The binder covered a surface of loops and strand segments on a RES domain-containing protein from Betaproteobacteria, where nonpolar side chains lay among polar groups and exposed backbone. All structures and binding outcomes described here were computed, and none is an experimental finding.

Target sequence: MSVALWRIALASRSIAPTDLGGLGAGNTGGRWNSPGRPVVYAATSASLACLETVVHLNAGALPLNRVLVRIDVPEEVWNVRQSLLLASLAEGWNAVPAGSVSAEAGNAWLDGLLSALLMVPSAIVPDEFNVLLNPRHADAAKVTATTVRPWTYDARLLVERGTREVP

Starting design, a 64-residue minibinder: ATPKEEEMFREKVEFVEFMLDAGLGRGFPDYYRAVQQLVREMRRKGASPELLRRAEAALRRAAQ

From the binder's first helix, F15 lay against target N65, V16 against target L64, F18 against target A11, S12 and R13, and M19 against target N65, V67 and P150. Binder loop residue F28 covered target R149 and P150. From the second helix, Y31, A34, Q37 and L38 together reached target L62, L64, P150 and T152. This was the first working design.

The first variant combined K12E and Y31W. Binder K12 had grazed target A61, L62 and L64, while Y31 had touched target L64 and P150 and hydrogen-bonded to the L64 backbone. The result was a loss of predicted affinity. Both new residues bonded to that backbone, but W31 packed against target P150 and T152 rather than L64. The shifted ring or the charge reversal may have been responsible.

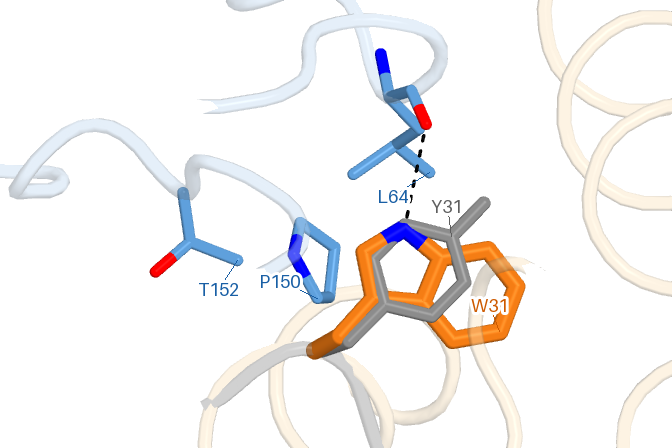
Y31W beside target L64, P150 and T152, with the old side chain gray, the new one orange and target residues blue. Here and below, any dashes link polar atoms that lie close in one sampled model; a bond that most other predictions lack is treated as absent in the text.

M19R and Y31I replaced the methionine on target N65, V67 and P150 and the tyrosine on target L64 and P150. Predicted binding went down sharply. No reliable pose emerged, so new contacts could not be assigned. Arginine plausibly brought charge into a largely nonpolar patch, and isoleucine had no side-chain group for hydrogen bonding.

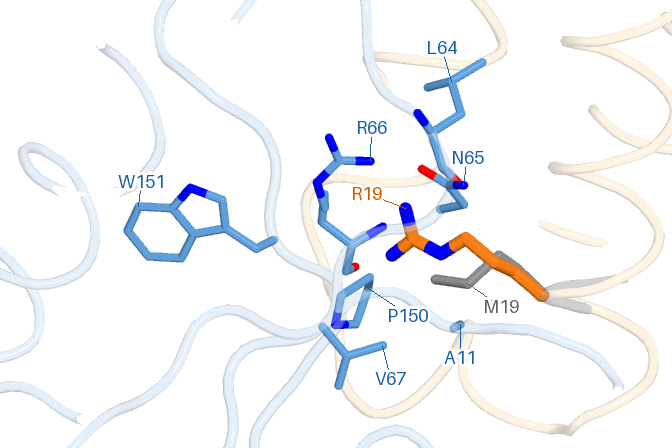
M19R, laid onto the earlier design's pose, near target L64, N65, V67 and P150.

F15L and L38S altered the binder's contacts with target N65 and L64, respectively. The computed consequence was much worse binding, and the binder could not be placed with confidence. Both replacements shrank a side chain, so lost packing was a possible cause, though their effects could not be separated.

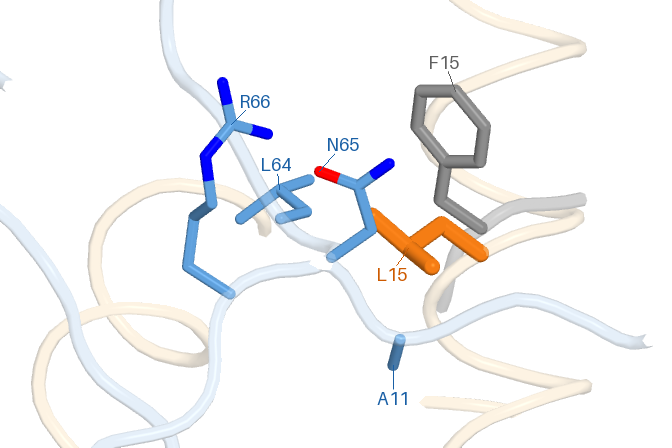
F15L, superimposed on the earlier design's pose, with target A11, L64, N65 and R66.

F18I came with L24M. Binder F18 had rested on target A11, S12 and R13, and L24 had only brushed target A11, P17, V67, T147 and P150. The variant showed essentially unchanged predicted binding and was not kept. I18 retained the phenylalanine's partners, M24 settled against target V67, T147, R149 and P150, and binder D21 gained a salt bridge to target R13. Binder A34 lost target T152, so gains and losses may have cancelled.

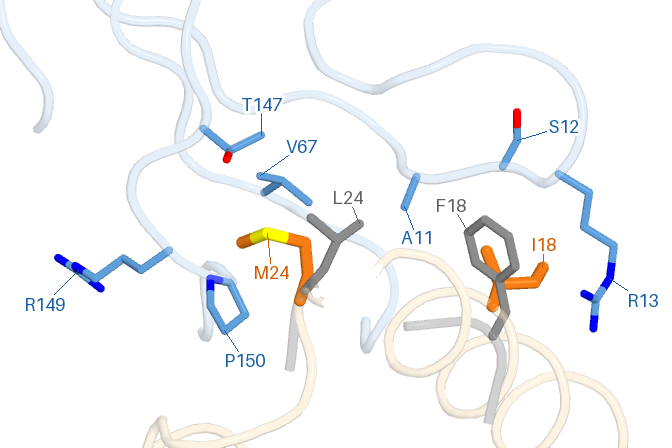
L24M and F18I with target A11, S12, R13, V67, T147, R149 and P150.

M19Y and D30T changed the methionine spanning target N65, V67 and P150 and an aspartate at the fringe of target R149 and T152. In short, binding was predicted to be far worse. The pose was uncertain, but a rigid ring may have fitted poorly where flexible methionine had followed the surface.

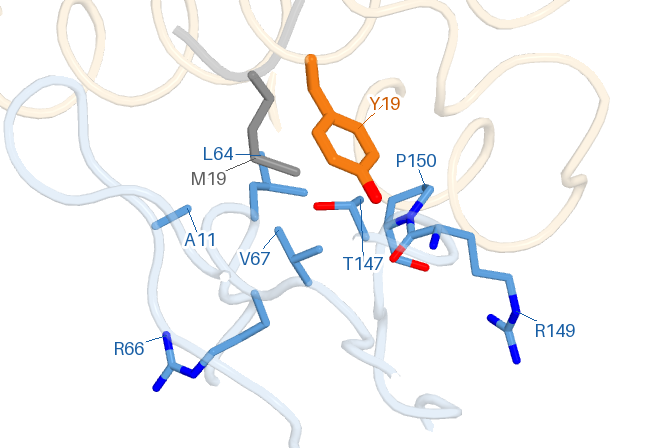
M19Y among target residues including L64, V67, R149 and P150.

F18I was tried again with A34N, at positions that had touched target A11, S12 and R13 and target T152, respectively. This binder fell far short of the working design in the predictions and had no dependable pose. Since F18I had been tolerated alongside L24M, suspicion fell on asparagine, which supports a helix less well than alanine. L24M could, however, have masked a cost of F18I.

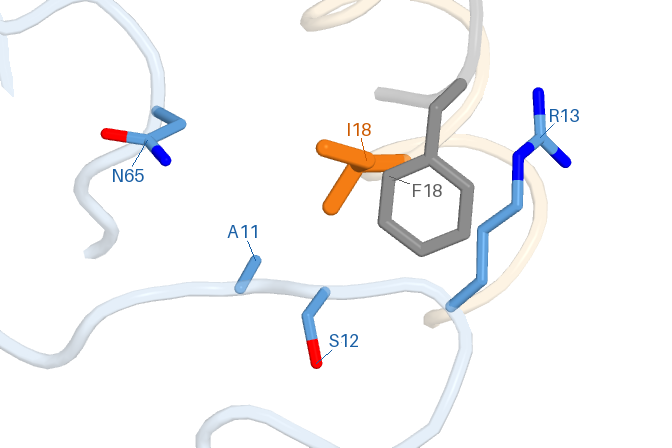
F18I beside target A11, S12, R13 and N65.

F18D and A34Y again replaced the ring on target A11, S12 and R13 and the methyl group on target T152. The pair gave a large loss of predicted affinity, and its placement was unresolved. Aspartate may have offered too little nonpolar surface, even near an arginine, or tyrosine may have crowded the second helix against the target.

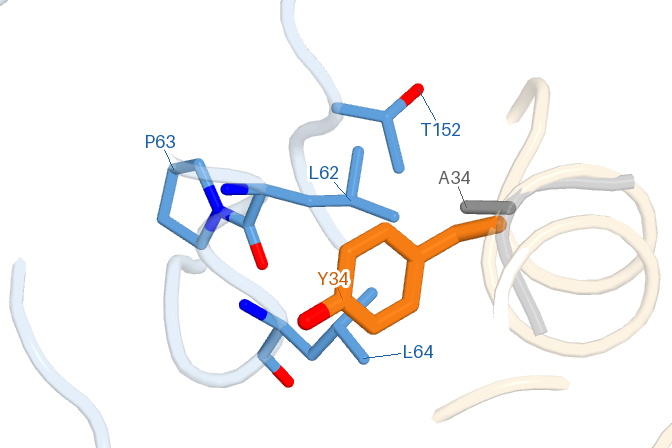
A34Y, laid onto the earlier design's pose, with target L62, P63, L64 and T152.

F18W and M19R changed binder neighbours that had together covered target A11, S12, R13, N65, V67 and P150. Modelled binding dropped steeply, with no trustworthy arrangement of the complex. A second large loss involving M19R suggested that charge suited this site poorly, although the bulk of tryptophan could also have contributed.

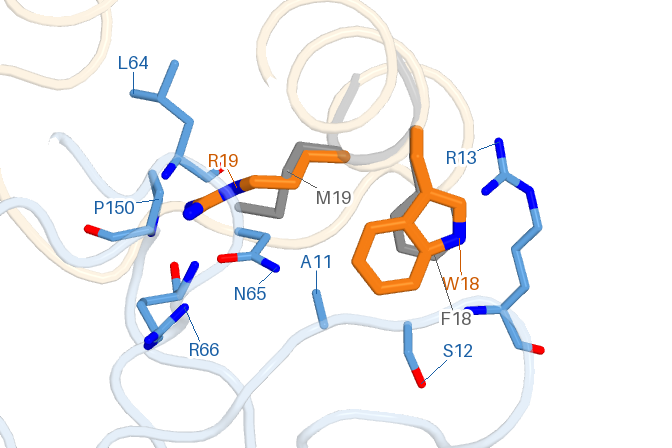
M19R and F18W, superimposed on the earlier design's pose, near target A11, S12, R13, N65 and P150.

F28I and D30Q replaced the loop phenylalanine on target R149 and P150 and the aspartate that had skimmed target R149 and T152. Binding worsened greatly in the calculation. I28 reached only R149, and Q30 just grazed T152. Binder K12 gained a hydrogen bond to the target L62 backbone and Y31 gained target T152, but M19 lost its packing against target N65, as did Y31 against target L64. The ring over target P150 may have helped seat the wider interface.

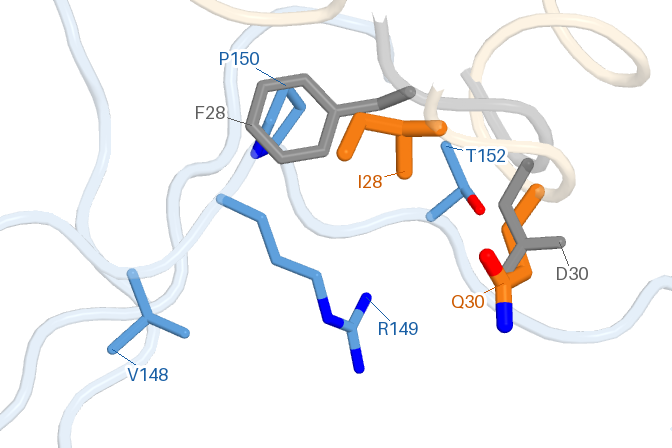
F28I and D30Q with target V148, R149, P150 and T152.

L24E and F28M both lay in the binder's loop, where leucine had lightly touched target A11, P17, V67, T147 and P150, and phenylalanine had covered target R149 and P150. The variant showed greatly reduced predicted binding, and no pose was firm enough to interpret. A carboxylate beside mostly nonpolar residues and the loss of a flat ring were both plausible costs.

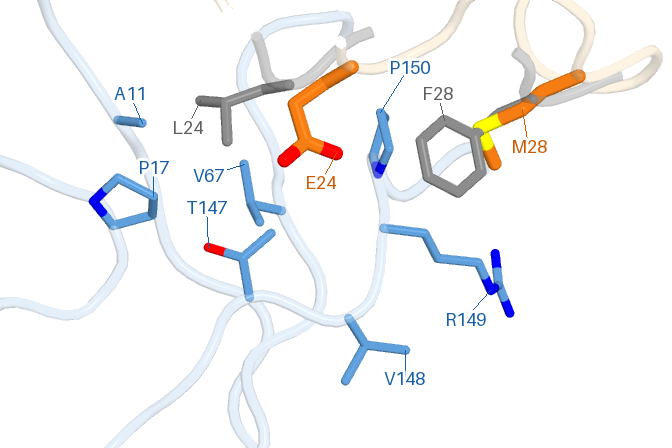
F28M and L24E near target A11, P17, V67, R149 and P150.

K12Q was paired with R44E. The lysine had made only glancing contact with target A61, L62 and L64, and the arginine had no consistent target partner. The prediction was better binding, and this became the working design. Q12 hydrogen-bonded to the target L64 backbone, Y31 added target T152, and E44 stayed out of steady contact. A neutral amide probably suited the exposed backbone. Yet E12 had also bonded there in a losing variant, and a charge effect from R44E could not be excluded.

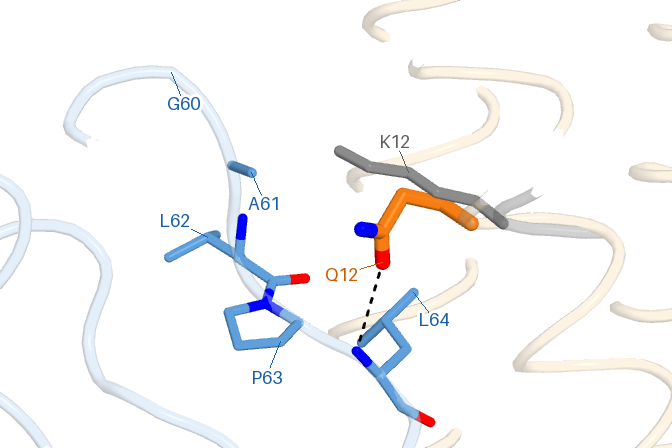
K12Q beside target G60, A61, L62, P63 and L64.

D30E and A34I changed two binder residues facing target T152, the aspartate marginally and the alanine directly. The resulting binder underperformed the working design by a wide computed margin, and its position on the target was unclear. Isoleucine branches close to the backbone and may have fitted this helical site badly, though D30E was not tested alone.

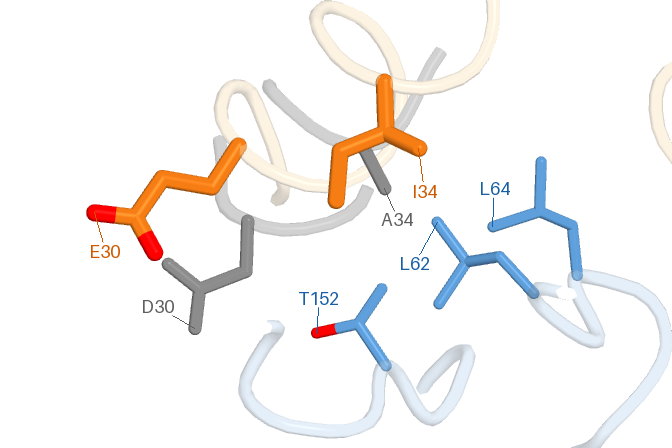
A34I and D30E with target L62, L64 and T152.

A1S accompanied F15D. The terminal alanine had no lasting target contact, while F15 in the working design lay against target L64 and N65. The variant brought a gain in predicted affinity, and both replacements were carried forward. D15 still touched target N65 and now hydrogen-bonded to it. Binder Q12 moved its backbone bond from target L64 to L62, and Y31 lost target T152. Giving the target's asparagine a polar partner seemed the likeliest explanation, although A1S was not ruled out.

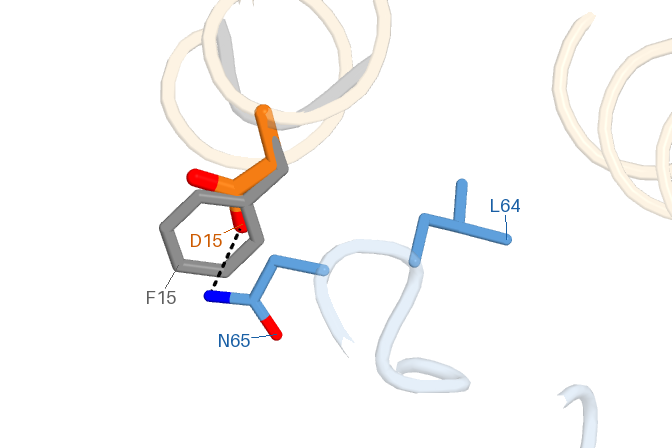
F15D beside target L64 and N65.

V16M and A34Q lengthened the side chains resting on target L64 and T152, respectively. Predicted binding went down, and the variant was set aside. Both contacts survived, Q34 added a hydrogen bond to the target Y153 backbone, and Y31 regained target T152. These contacts did not explain the loss.

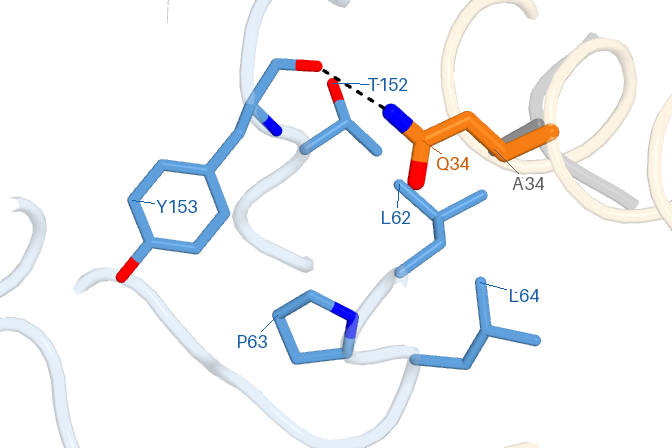
A34Q with target L62, P63, L64, T152 and Y153.

F18L and A34E replaced the phenylalanine against target A11, S12 and R13 and the alanine against target T152. Modelled binding improved, and the pair entered the working design. Each new residue kept its predecessor's partners. Binder Q12 and D15 both gained packing against target L64, and D15 also bonded to its backbone. The smaller leucine may have let the first helix settle closer, while glutamate is well suited to a helix, but neither could be credited alone.

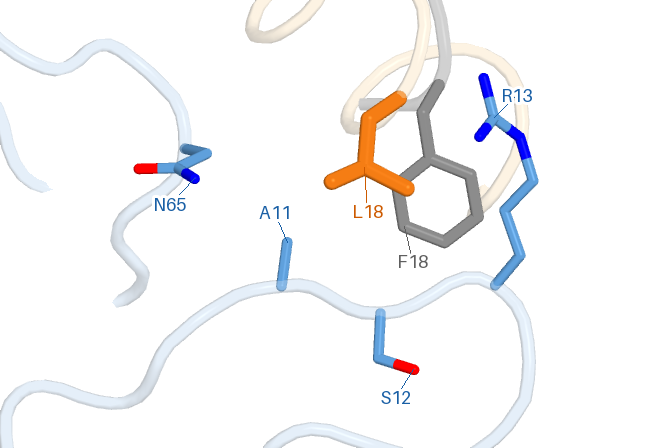
F18L beside target A11, S12, R13 and N65.

V13I and L18Y changed a binder valine with no regular target contact and the leucine on target A11, S12 and R13. The variant showed much weaker predicted binding. I13 remained without a steady partner, while Y18 kept the leucine's contacts and hydrogen-bonded to the target S12 backbone. However, binder Q12 lost its packing against target A61 and L64, as did D21 against target R13. The larger ring may have made its bond at the expense of the helix's overall fit.

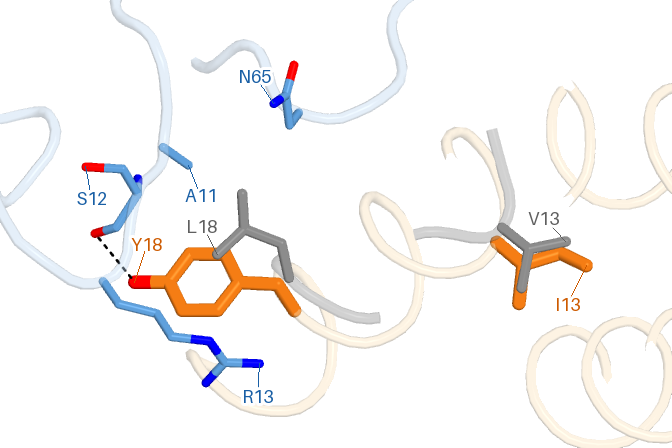
L18Y and V13I with target A11, S12, R13 and N65.

Q12R came with L38Q. Binder Q12 had touched target A61 and L64 and bonded to the L62 backbone, while L38 by then only grazed target L64. Much worse binding was predicted, and the working design stood. R12 kept the glutamine's contacts, but Q38 had no stable partner. Binder D15 lost its hydrogen bond to target N65, V16 its packing against target L64, and D21 its packing against target R13. Arginine may have displaced the first helix, or L38 may have supported the binder's fold, which would also fit the loss with L38S.

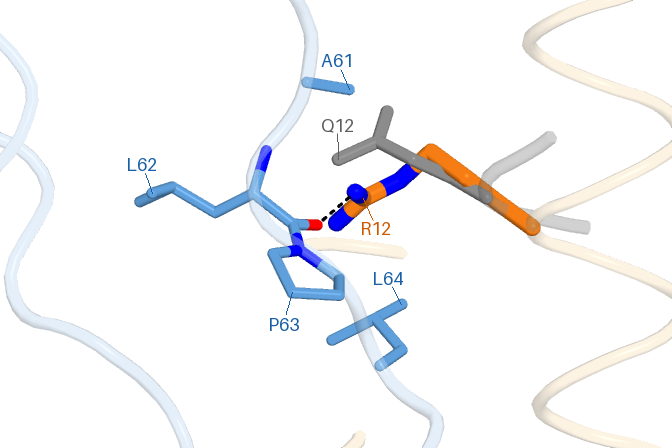
Q12R beside target A61, L62, P63 and L64.

The best design overall carried A1S, K12Q, F15D, F18L, A34E and R44E. It was predicted to bind far better than the starting design, and its interface was modelled with confidence.

Final sequence: STPKEEEMFREQVEDVELMLDAGLGRGFPDYYREVQQLVREMREKGASPELLRRAEAALRRAAQ

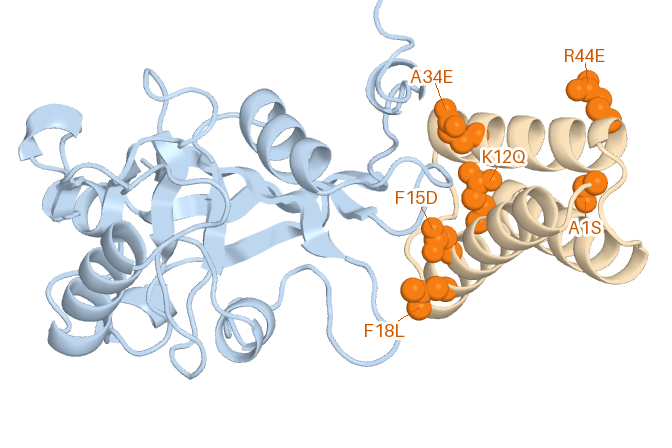
The whole final complex, with the target pale blue, the binder pale orange and side chains that differ from the start shown as orange spheres.

The predictions favored a binder that met the target loop from G60 to N65 with both packing and hydrogen bonds. Binder M8 covered target G60 and A61, and V16 lay on target L64. Glutamine at binder position 12, aspartate at 15 and tyrosine at 31 bonded to that loop's backbone, with the aspartate also bonding to target N65. Beside these, the models preferred a nonpolar cluster around target P150, made of flexible M19 and aromatic F28 and Y31. At the edges, the best design placed leucine at 18 against target A11, S12 and R13, D21 in a salt bridge with target R13, L24 on target P17 and glutamate at 34 on target T152.

The predictions disfavored variants with arginine or tyrosine at binder position 19, aspartate, tryptophan or tyrosine at 18, glutamate at 24, a charged residue in place of the glutamine at 12, no ring at 28 or 31, or a polar residue at 38. At 34, only alanine and glutamate appeared in designs that were kept. Because every variant carried two replacements, these preferences remained inferences. Extra hydrogen bonds did not guarantee better predicted binding, and the favored designs added them while preserving the nonpolar packing around target L64 and P150.